Student: The target is a transglycosylase SLT domain-containing protein from Pseudomonadota: MVYYGLAKPSHTWDYARMVCDCLGHGDNRTAMAMLIETAAQETHCGQYRDPTPGGAGRGLCQIDQIAFEDIQRRTREANVGKVFERFNVNIQEVEHSALDNSPLLSMIFCRLFYMLIPEPFPIHVEGRAAYWKRYYNTSCGAGTEAEYIENAKRYTL

The starting antibody Fv is: VH: QVQLQQSGPELVRPGVSVKISCKGSGYTFTGYDMHWVKQSHAKSLEWIGVFDPEDGSANYNQKFKGRATMTVDKSSSTAYMELARLTSEDSAIYYCARSSSNESDSGAMNYWGQGTSVTVSS VL: DIVLTQSPASLAVSLGQRATISCRASESLKFRPIALLNWFQQKPGQPPKLLISAASNLASGVPARFIGSGSGTDFSLNIHPVEEDDTAMYFCQQNYQVPRTFGGGTKLEIK

Predicted starting complex, target first:
Amino acid sequence: MVYYGLAKPSHTWDYARMVCDCLGHGDNRTAMAMLIETAAQETHCGQYRDPTPGGAGRGLCQIDQIAFEDIQRRTREANVGKVFERFNVNIQEVEHSALDNSPLLSMIFCRLFYMLIPEPFPIHVEGRAAYWKRYYNTSCGAGTEAEYIENAKRYTL
Amino acid sequence: QVQLQQSGPELVRPGVSVKISCKGSGYTFTGYDMHWVKQSHAKSLEWIGVFDPEDGSANYNQKFKGRATMTVDKSSSTAYMELARLTSEDSAIYYCARSSSNESDSGAMNYWGQGTSVTVSS
Amino acid sequence: DIVLTQSPASLAVSLGQRATISCRASESLKFRPIALLNWFQQKPGQPPKLLISAASNLASGVPARFIGSGSGTDFSLNIHPVEEDDTAMYFCQQNYQVPRTFGGGTKLEIK
Repeated sequence: MVYYGLAKPSHTWDYARMVCDCLGHGDNRTAMAMLIETAAQETHCGQYRDPTPGGAGRGLCQIDQIAFEDIQRRTREANVGKVFERFNVNIQEVEHSALDNSPLLSMIFCRLFYMLIPEPFPIHVEGRAAYWKRYYNTSCGAGTEAEYIENAKRYTL
Repeated sequence: QVQLQQSGPELVRPGVSVKISCKGSGYTFTGYDMHWVKQSHAKSLEWIGVFDPEDGSANYNQKFKGRATMTVDKSSSTAYMELARLTSEDSAIYYCARSSSNESDSGAMNYWGQGTSVTVSS
Repeated sequence: DIVLTQSPASLAVSLGQRATISCRASESLKFRPIALLNWFQQKPGQPPKLLISAASNLASGVPARFIGSGSGTDFSLNIHPVEEDDTAMYFCQQNYQVPRTFGGGTKLEIK
């Protein structure tokens, strides 16, 4: 079973590419790797739905309400414009719950979340696991760097 | 090594424009945002704006919007900042500064040009 | 705009002692486990040099005696032990939102 409006787990790559084509790839396509690995860790690229009642995360990348609102408030006007021009999406008018049925919106918000972090993506998956744990999952989250690395190997090919 | 080389000092009259260049080397020029900063005296630093060399998008400090224009020439890896309708209050040192990140909008300004002195004589 | 208020405006510290420079933001700069506040050093005739990013992350090539701390609205830069080469202006700068803004600066002198 595939969730979050995704038709196939492999379409995760297509959405990450489309979003990074719009908002930037970084060196050696590290932005795509980060987005895909985040989806792998959070939802096994759409194959896992968190059963926790009242869970805060929404969509393919499990973006919580605080992050969602922060993105709407702090995203540069130029990037709001790019997303609107490319995808006909006004991120200022999106509801947080819409992420649960749109892998495109989930990837847009995931990429915009990482644009708020000052440090570059690490080149190696081990570094990206630590980066994800520190900024995305945080010390209060249950996920581990070891899980991130295992999910990256298993679900991103 | 990353280097930002700015154009030389400018002495101009009030009412004209000045265009300052900043040539980047030692990195992929289009991958990193370029900032411009004004320093009027030792304690007065003001952010002018940030420019994305890849697609030409910009965010200006409202204080400078309409007078400052940031552009880039990708083929020469050179950023430009033009300031119009100069007054004596525009006499300052102007810096370009590159973002620390090629993946985010929130990178710190960790590489700076040497500065360009602009003097507006009345 | 976010206003950054530095104190003191100037500071004289004996060689080998501790210098403490404060920066207060008019609104929270917190983002997850970090705060989006940077520290810069500027010597006469030179551009600013990044010392600290994200409140506490030491920039490449910067000595470990520079320590940034704080969260939310209240931040400090500690220099210990202070060395002769530390005579400079010091600025905090917020990277939380546009426009980016700077503190008013603190002059450090070694007495």

How does it sit?

Tutor: The structures and all effects on binding are computer predictions, not measurements. HC and LC mark the antibody's heavy and light chains, each numbered sequentially; unmarked residues are the target's. The third HC loop lies along Met115 to Phe121, while the first LC loop covers Phe113, Leu116 and Tyr135. HC Asp33 and HC Asp105 form salt bridges with Arg76, and HC Asp52 and HC Asp55 with Lys82.

Student: Should the first step, LC valine 98 to glutamate, be considered a gain-of-binding mutation?

Tutor: Yes, a large predicted gain, making it the running best. Valine has no lasting target contact, whereas glutamate lies against Arg76 and forms a salt bridge. It may also offset the positive charge of nearby LC Arg100.

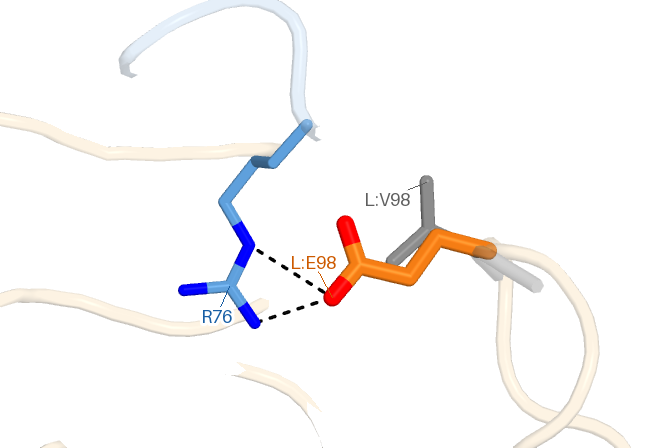
LC valine 98 to glutamate beside Arg76, with the old side chain gray, the new orange and the target blue. Dashes in these pictures mark polar contacts in a single prediction; the text counts only contacts that most of the models share.

Student: Suppose we add HC aspartate 55 to serine, HC glutamate 103 to asparagine, HC serine 104 to valine and LC arginine 32 to tryptophan. Would it become a poorer binder?

Tutor: Yes, far poorer in the prediction. HC position 55 loses its salt bridge to Lys82, HC 103 its hydrogen bonds to Thr30 and Phe121, and HC 104 its bond to the Ile117 backbone. Tryptophan only grazes the target, where arginine pairs with Asp64. No single mutation can be blamed.

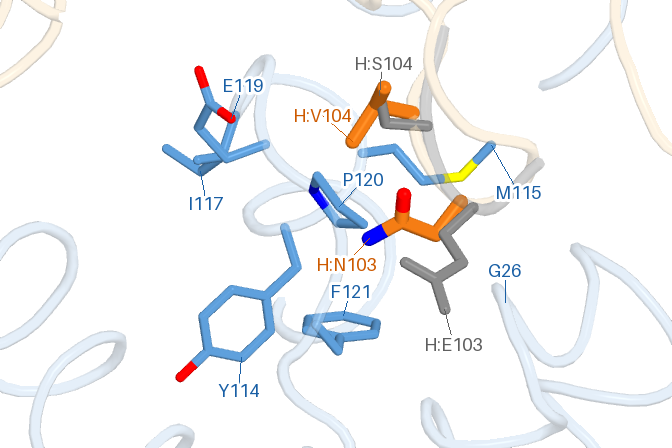
HC glutamate 103 to asparagine and HC serine 104 to valine, near Met115, Ile117 and Phe121.

Student: Does the variant with HC aspartate 33 to leucine and HC glycine 107 to proline bind less well than the running best?

Tutor: Yes, it is predicted to bind much less well. Leucine touches Arg76 but cannot keep the salt bridge. Proline, like glycine, hardly reaches Pro118, yet may strain the loop, where HC Glu103 loses its bonds to Thr30 and Arg111. Either mutation could be responsible.

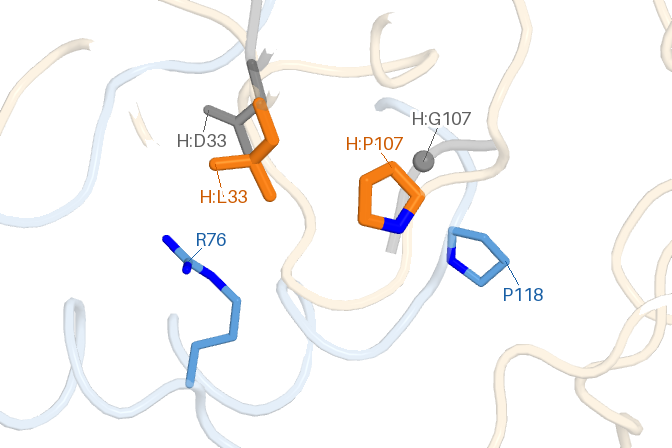
HC aspartate 33 to leucine and HC glycine 107 to proline, with Arg76 and Pro118.

Student: Predict how HC serine 101 to asparagine with HC serine 106 to threonine affects complex formation.

Tutor: It is predicted to be favoured, and this becomes the running best. Where serine barely reaches, asparagine hydrogen-bonds to the Pro118 backbone and rests on Pro120. Threonine keeps serine's bond to the Leu116 backbone and adds one to Ile117. This exposed backbone seems to suit small polar partners, though the two mutations aren't tested separately.

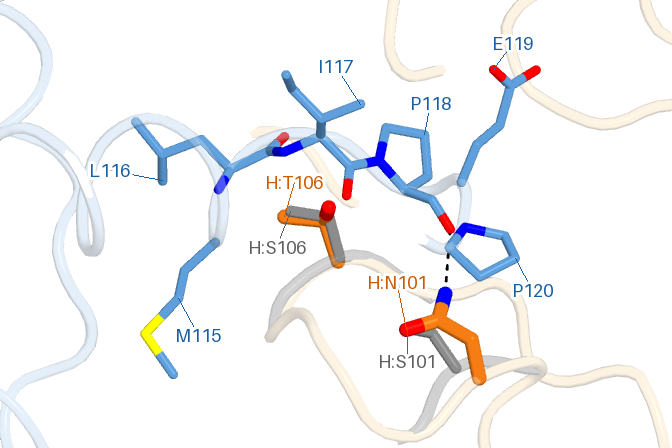
HC serine 101 to asparagine and HC serine 106 to threonine, along Leu116 to Pro120.

Student: Are HC glutamate 103 to aspartate and LC arginine 32 to serine likely to hurt the interaction?

Tutor: No, it is expected to stay the same, so the running best stands. Aspartate preserves the contacts with Arg111, Pro120 and Phe121. Serine gives up the Asp64 salt bridge and the packing on Phe113, Tyr135 and Thr138, which suggests that arginine's many contacts are dispensable.

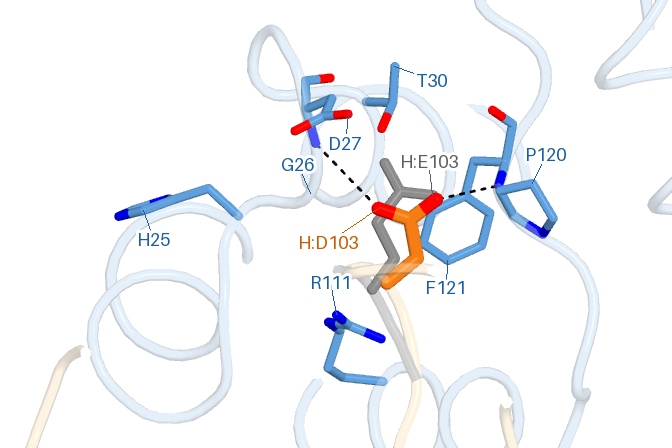
HC glutamate 103 to aspartate, among Asp27, Arg111, Pro120 and Phe121.

Student: How does HC valine 50 to aspartate fare against the running best?

Tutor: It fares worse in the prediction. Valine's packing on Arg76 becomes a salt bridge, but HC Asp105 loses a backbone hydrogen bond to that arginine. With several acids already around Arg76, another probably crowds like charges together.

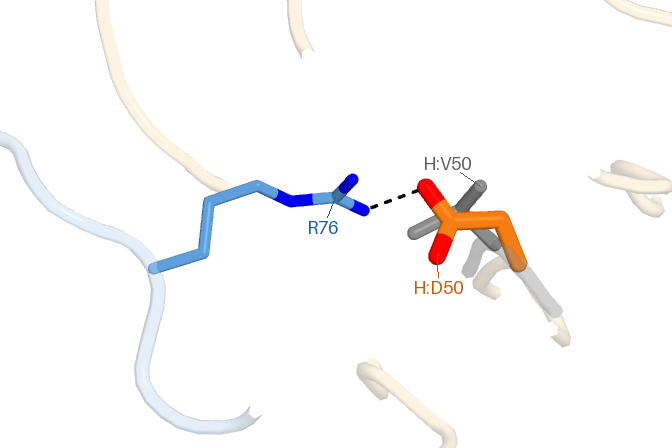
HC valine 50 to aspartate beside Arg76.

Student: Should LC proline 33 to serine count as a gain-of-binding mutation?

Tutor: No, it is predicted to be neutral, and it isn't kept. Proline's packing on Arg134 and Tyr135 gives way to a hydrogen bond with the Arg134 backbone, apparently an even trade.

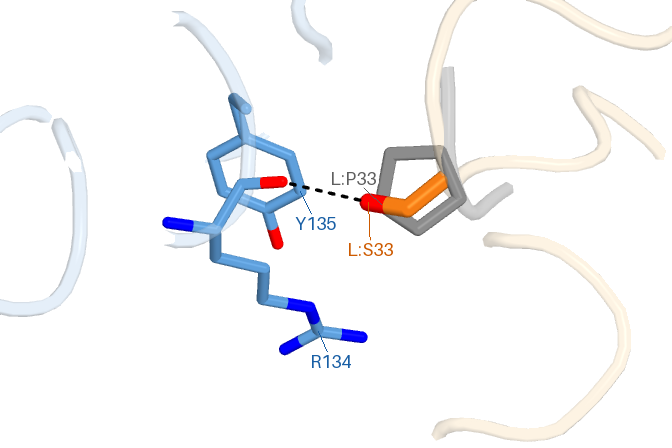
LC proline 33 to serine, next to Arg134 and Tyr135.

Student: Suppose LC phenylalanine 31 to proline and LC proline 33 to isoleucine were present. Would the binder be poorer?

Tutor: Yes, the predicted loss is large. Phenylalanine covers the hydrophobic patch of Phe113, Leu116 and Ile117, which the new proline leaves. Isoleucine finds no stable contact in place of those with Arg134 and Tyr135. Losing the aromatic ring is a plausible cause, but both mutations could also reshape the loop.

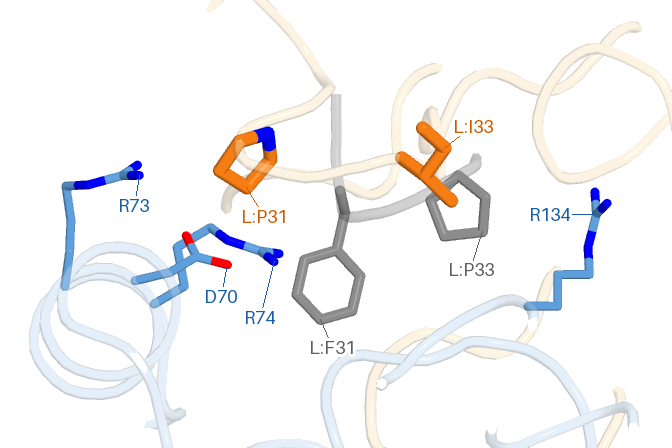
LC phenylalanine 31 to proline and LC proline 33 to isoleucine near Asp70, Arg73 and Arg134, with the old binder overlaid on the new pose.

Student: With HC serine 104 to glutamate and LC tyrosine 96 to phenylalanine, does it bind less well than the running best?

Tutor: Yes, less well, by the prediction. Glutamate gains a salt bridge to Arg111 but swaps serine's backbone partner, Ile117, for Met115. Phenylalanine, lacking the hydroxyl, keeps Arg74 but loses the hydrogen bond and packing with Arg73. The new charge pair apparently cannot make up for the losses.

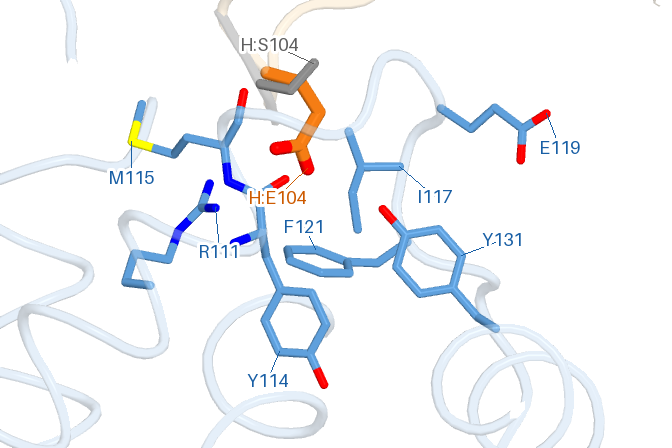
HC serine 104 to glutamate, near Arg111, Met115 and Ile117.

Student: Predict the effect on complex formation of HC asparagine 102 to glycine, HC glutamate 103 to aspartate, HC glycine 107 to alanine and LC arginine 32 to serine.

Tutor: It is predicted to be favoured, and all four enter the running best. Glycine still bonds to His25 through its backbone, aspartate keeps glutamate's contacts, alanine only skims Pro118, and serine again sheds arginine's contacts. None of that explains the gain. Since the aspartate and serine were neutral together, the glycine and alanine may help, perhaps through loop shape.

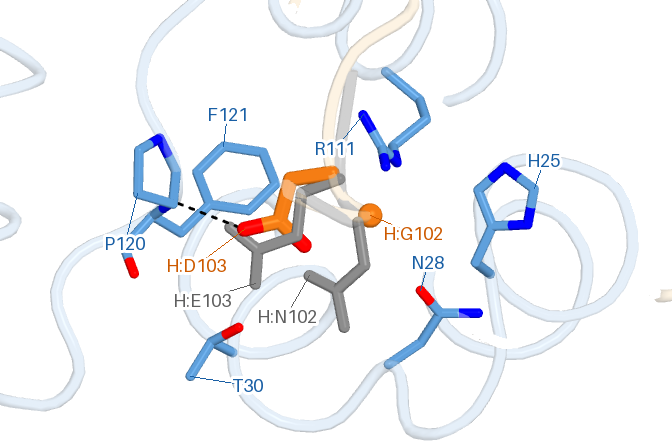
HC asparagine 102 to glycine and HC glutamate 103 to aspartate, with His25, Arg111 and Phe121.

Student: Is HC aspartate 52 to glutamine likely to hurt?

Tutor: No, predicted binding is about the same, and the running best stays. Glutamine trades the His25 contacts and the Lys82 salt bridge for hydrogen bonds to Arg76 and Asn79. HC Asp55 remains against Lys82, which may cushion the loss.

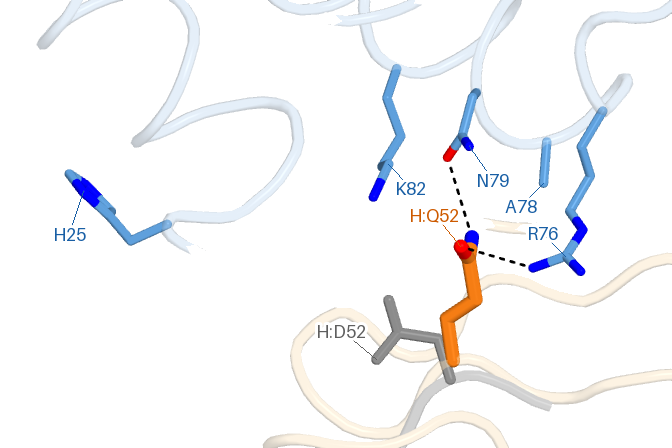
HC aspartate 52 to glutamine, among His25, Arg76, Asn79 and Lys82.

Student: How does a step with HC glycine 31 to aspartate, HC aspartate 52 to asparagine, HC glutamate 54 to glycine and LC proline 33 to serine fare?

Tutor: About equally in the prediction, so nothing is carried forward. The new aspartate only brushes His25 and Gly26. Asparagine keeps a bond to His25 but drops Lys82, glycine loses glutamate's bond to the Gly26 backbone, and serine again bonds to Arg134. These positions seem tolerant.

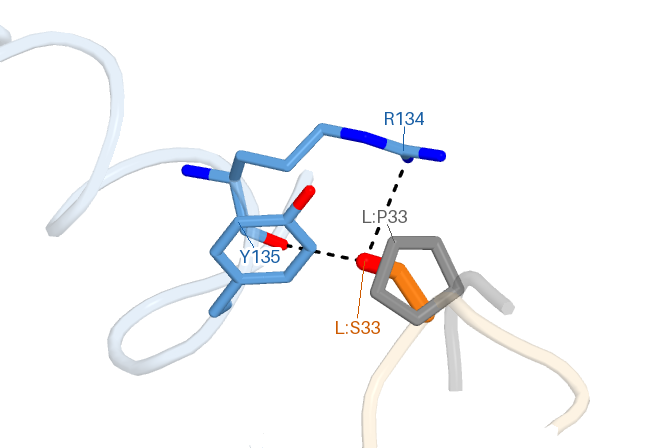
LC proline 33 to serine, beside Arg134 and Tyr135.

Student: Do HC serine 57 to leucine, LC phenylalanine 31 to glutamine, LC isoleucine 34 to lysine and LC glutamate 98 to tyrosine make a gain-of-binding variant?

Tutor: No, it is predicted to lose binding. Leucine replaces a hydrogen bond to Lys82 with packing on Ala78 and Lys82. Glutamine leaves the hydrophobic patch, and lysine abandons Pro118 and Tyr135 while bringing positive charge near Arg134. Tyrosine hydrogen-bonds to Arg76, without the salt bridge. Any of these could contribute.

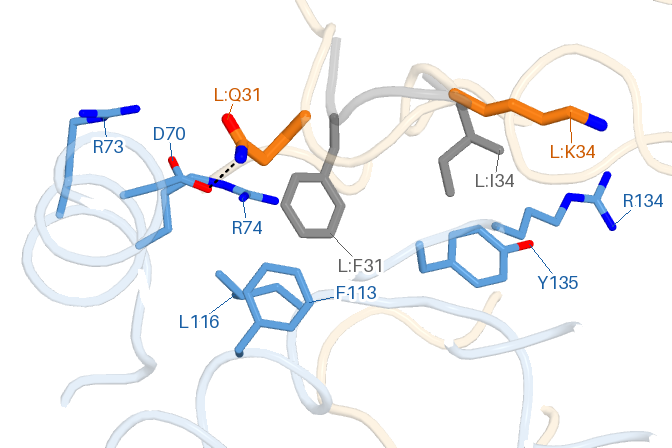
LC phenylalanine 31 to glutamine and LC isoleucine 34 to lysine, near Phe113, Leu116, Arg134 and Tyr135.

Student: Suppose HC valine 50 to proline were present. Would it be a poorer binder?

Tutor: No, it is predicted to be about as good, and valine stays. Proline rests on Arg76 as valine does. Given the aspartate result, this position seems to prefer a small nonpolar side chain.

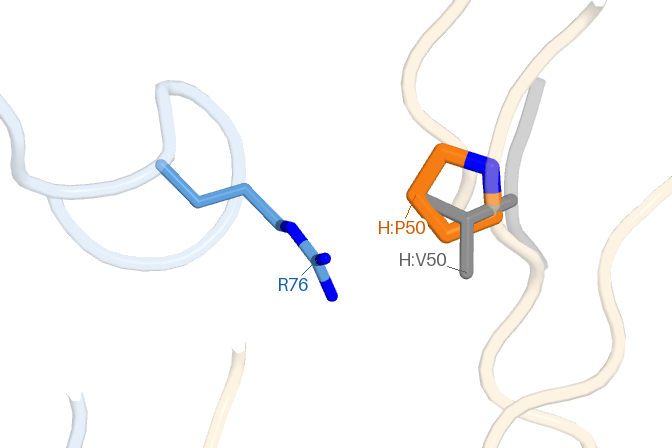
HC valine 50 to proline beside Arg76.

Student: Does LC serine 53 to tyrosine bind less well than the running best?

Tutor: No, just as well in the prediction, and it isn't adopted. This framework serine scarcely reaches Glu119, whereas tyrosine packs against it and forms a hydrogen bond. The contacts don't show why that brings no gain.

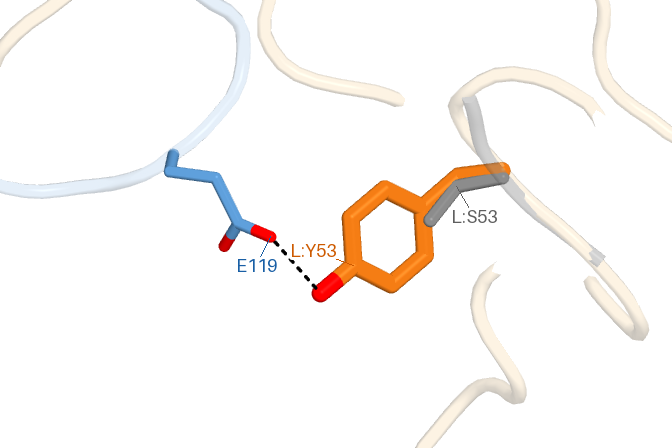
LC serine 53 to tyrosine beside Glu119.

Student: Which design is best overall?

Tutor: The one carrying LC Ser32 and Glu98, with HC Asn101, Gly102, Asp103, Thr106 and Ala107. Its modelled interface is confident, and it is predicted to bind far better than the start: VH: QVQLQQSGPELVRPGVSVKISCKGSGYTFTGYDMHWVKQSHAKSLEWIGVFDPEDGSANYNQKFKGRATMTVDKSSSTAYMELARLTSEDSAIYYCARSSNGDSDTAAMNYWGQGTSVTVSS VL: DIVLTQSPASLAVSLGQRATISCRASESLKFSPIALLNWFQQKPGQPPKLLISAASNLASGVPARFIGSGSGTDFSLNIHPVEEDDTAMYFCQQNYQEPRTFGGGTKLEIK

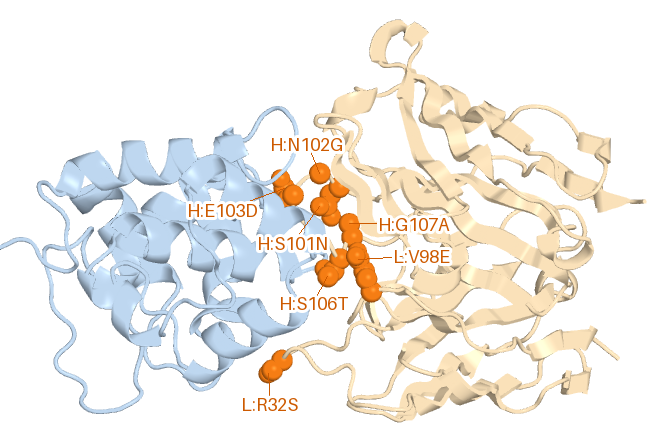
The whole final complex, target pale blue and binder pale orange, with side chains that differ from the start as orange spheres.

Student: What does this target want from a binder?

Tutor: The predictions favour acids around Arg76, at HC 33, HC 105 and LC 98, with a small nonpolar neighbour at HC 50. The clearest single gain comes from LC Glu98. They favour small polar side chains at HC 101, 104 and 106 to meet the backbone from Leu116 to Pro118. The best designs also keep LC Phe31 on the hydrophobic patch, LC Ile34 against Pro118 and Tyr135, and LC Tyr96 on Arg73 and Arg74, although these are only tested in combinations.

There is more freedom at HC 52, LC 33 and LC 53. The predictions argue against another acid at HC 50 and, less directly, against proline at HC 107, lysine near Arg134, or giving up the aromatic ring at LC 31.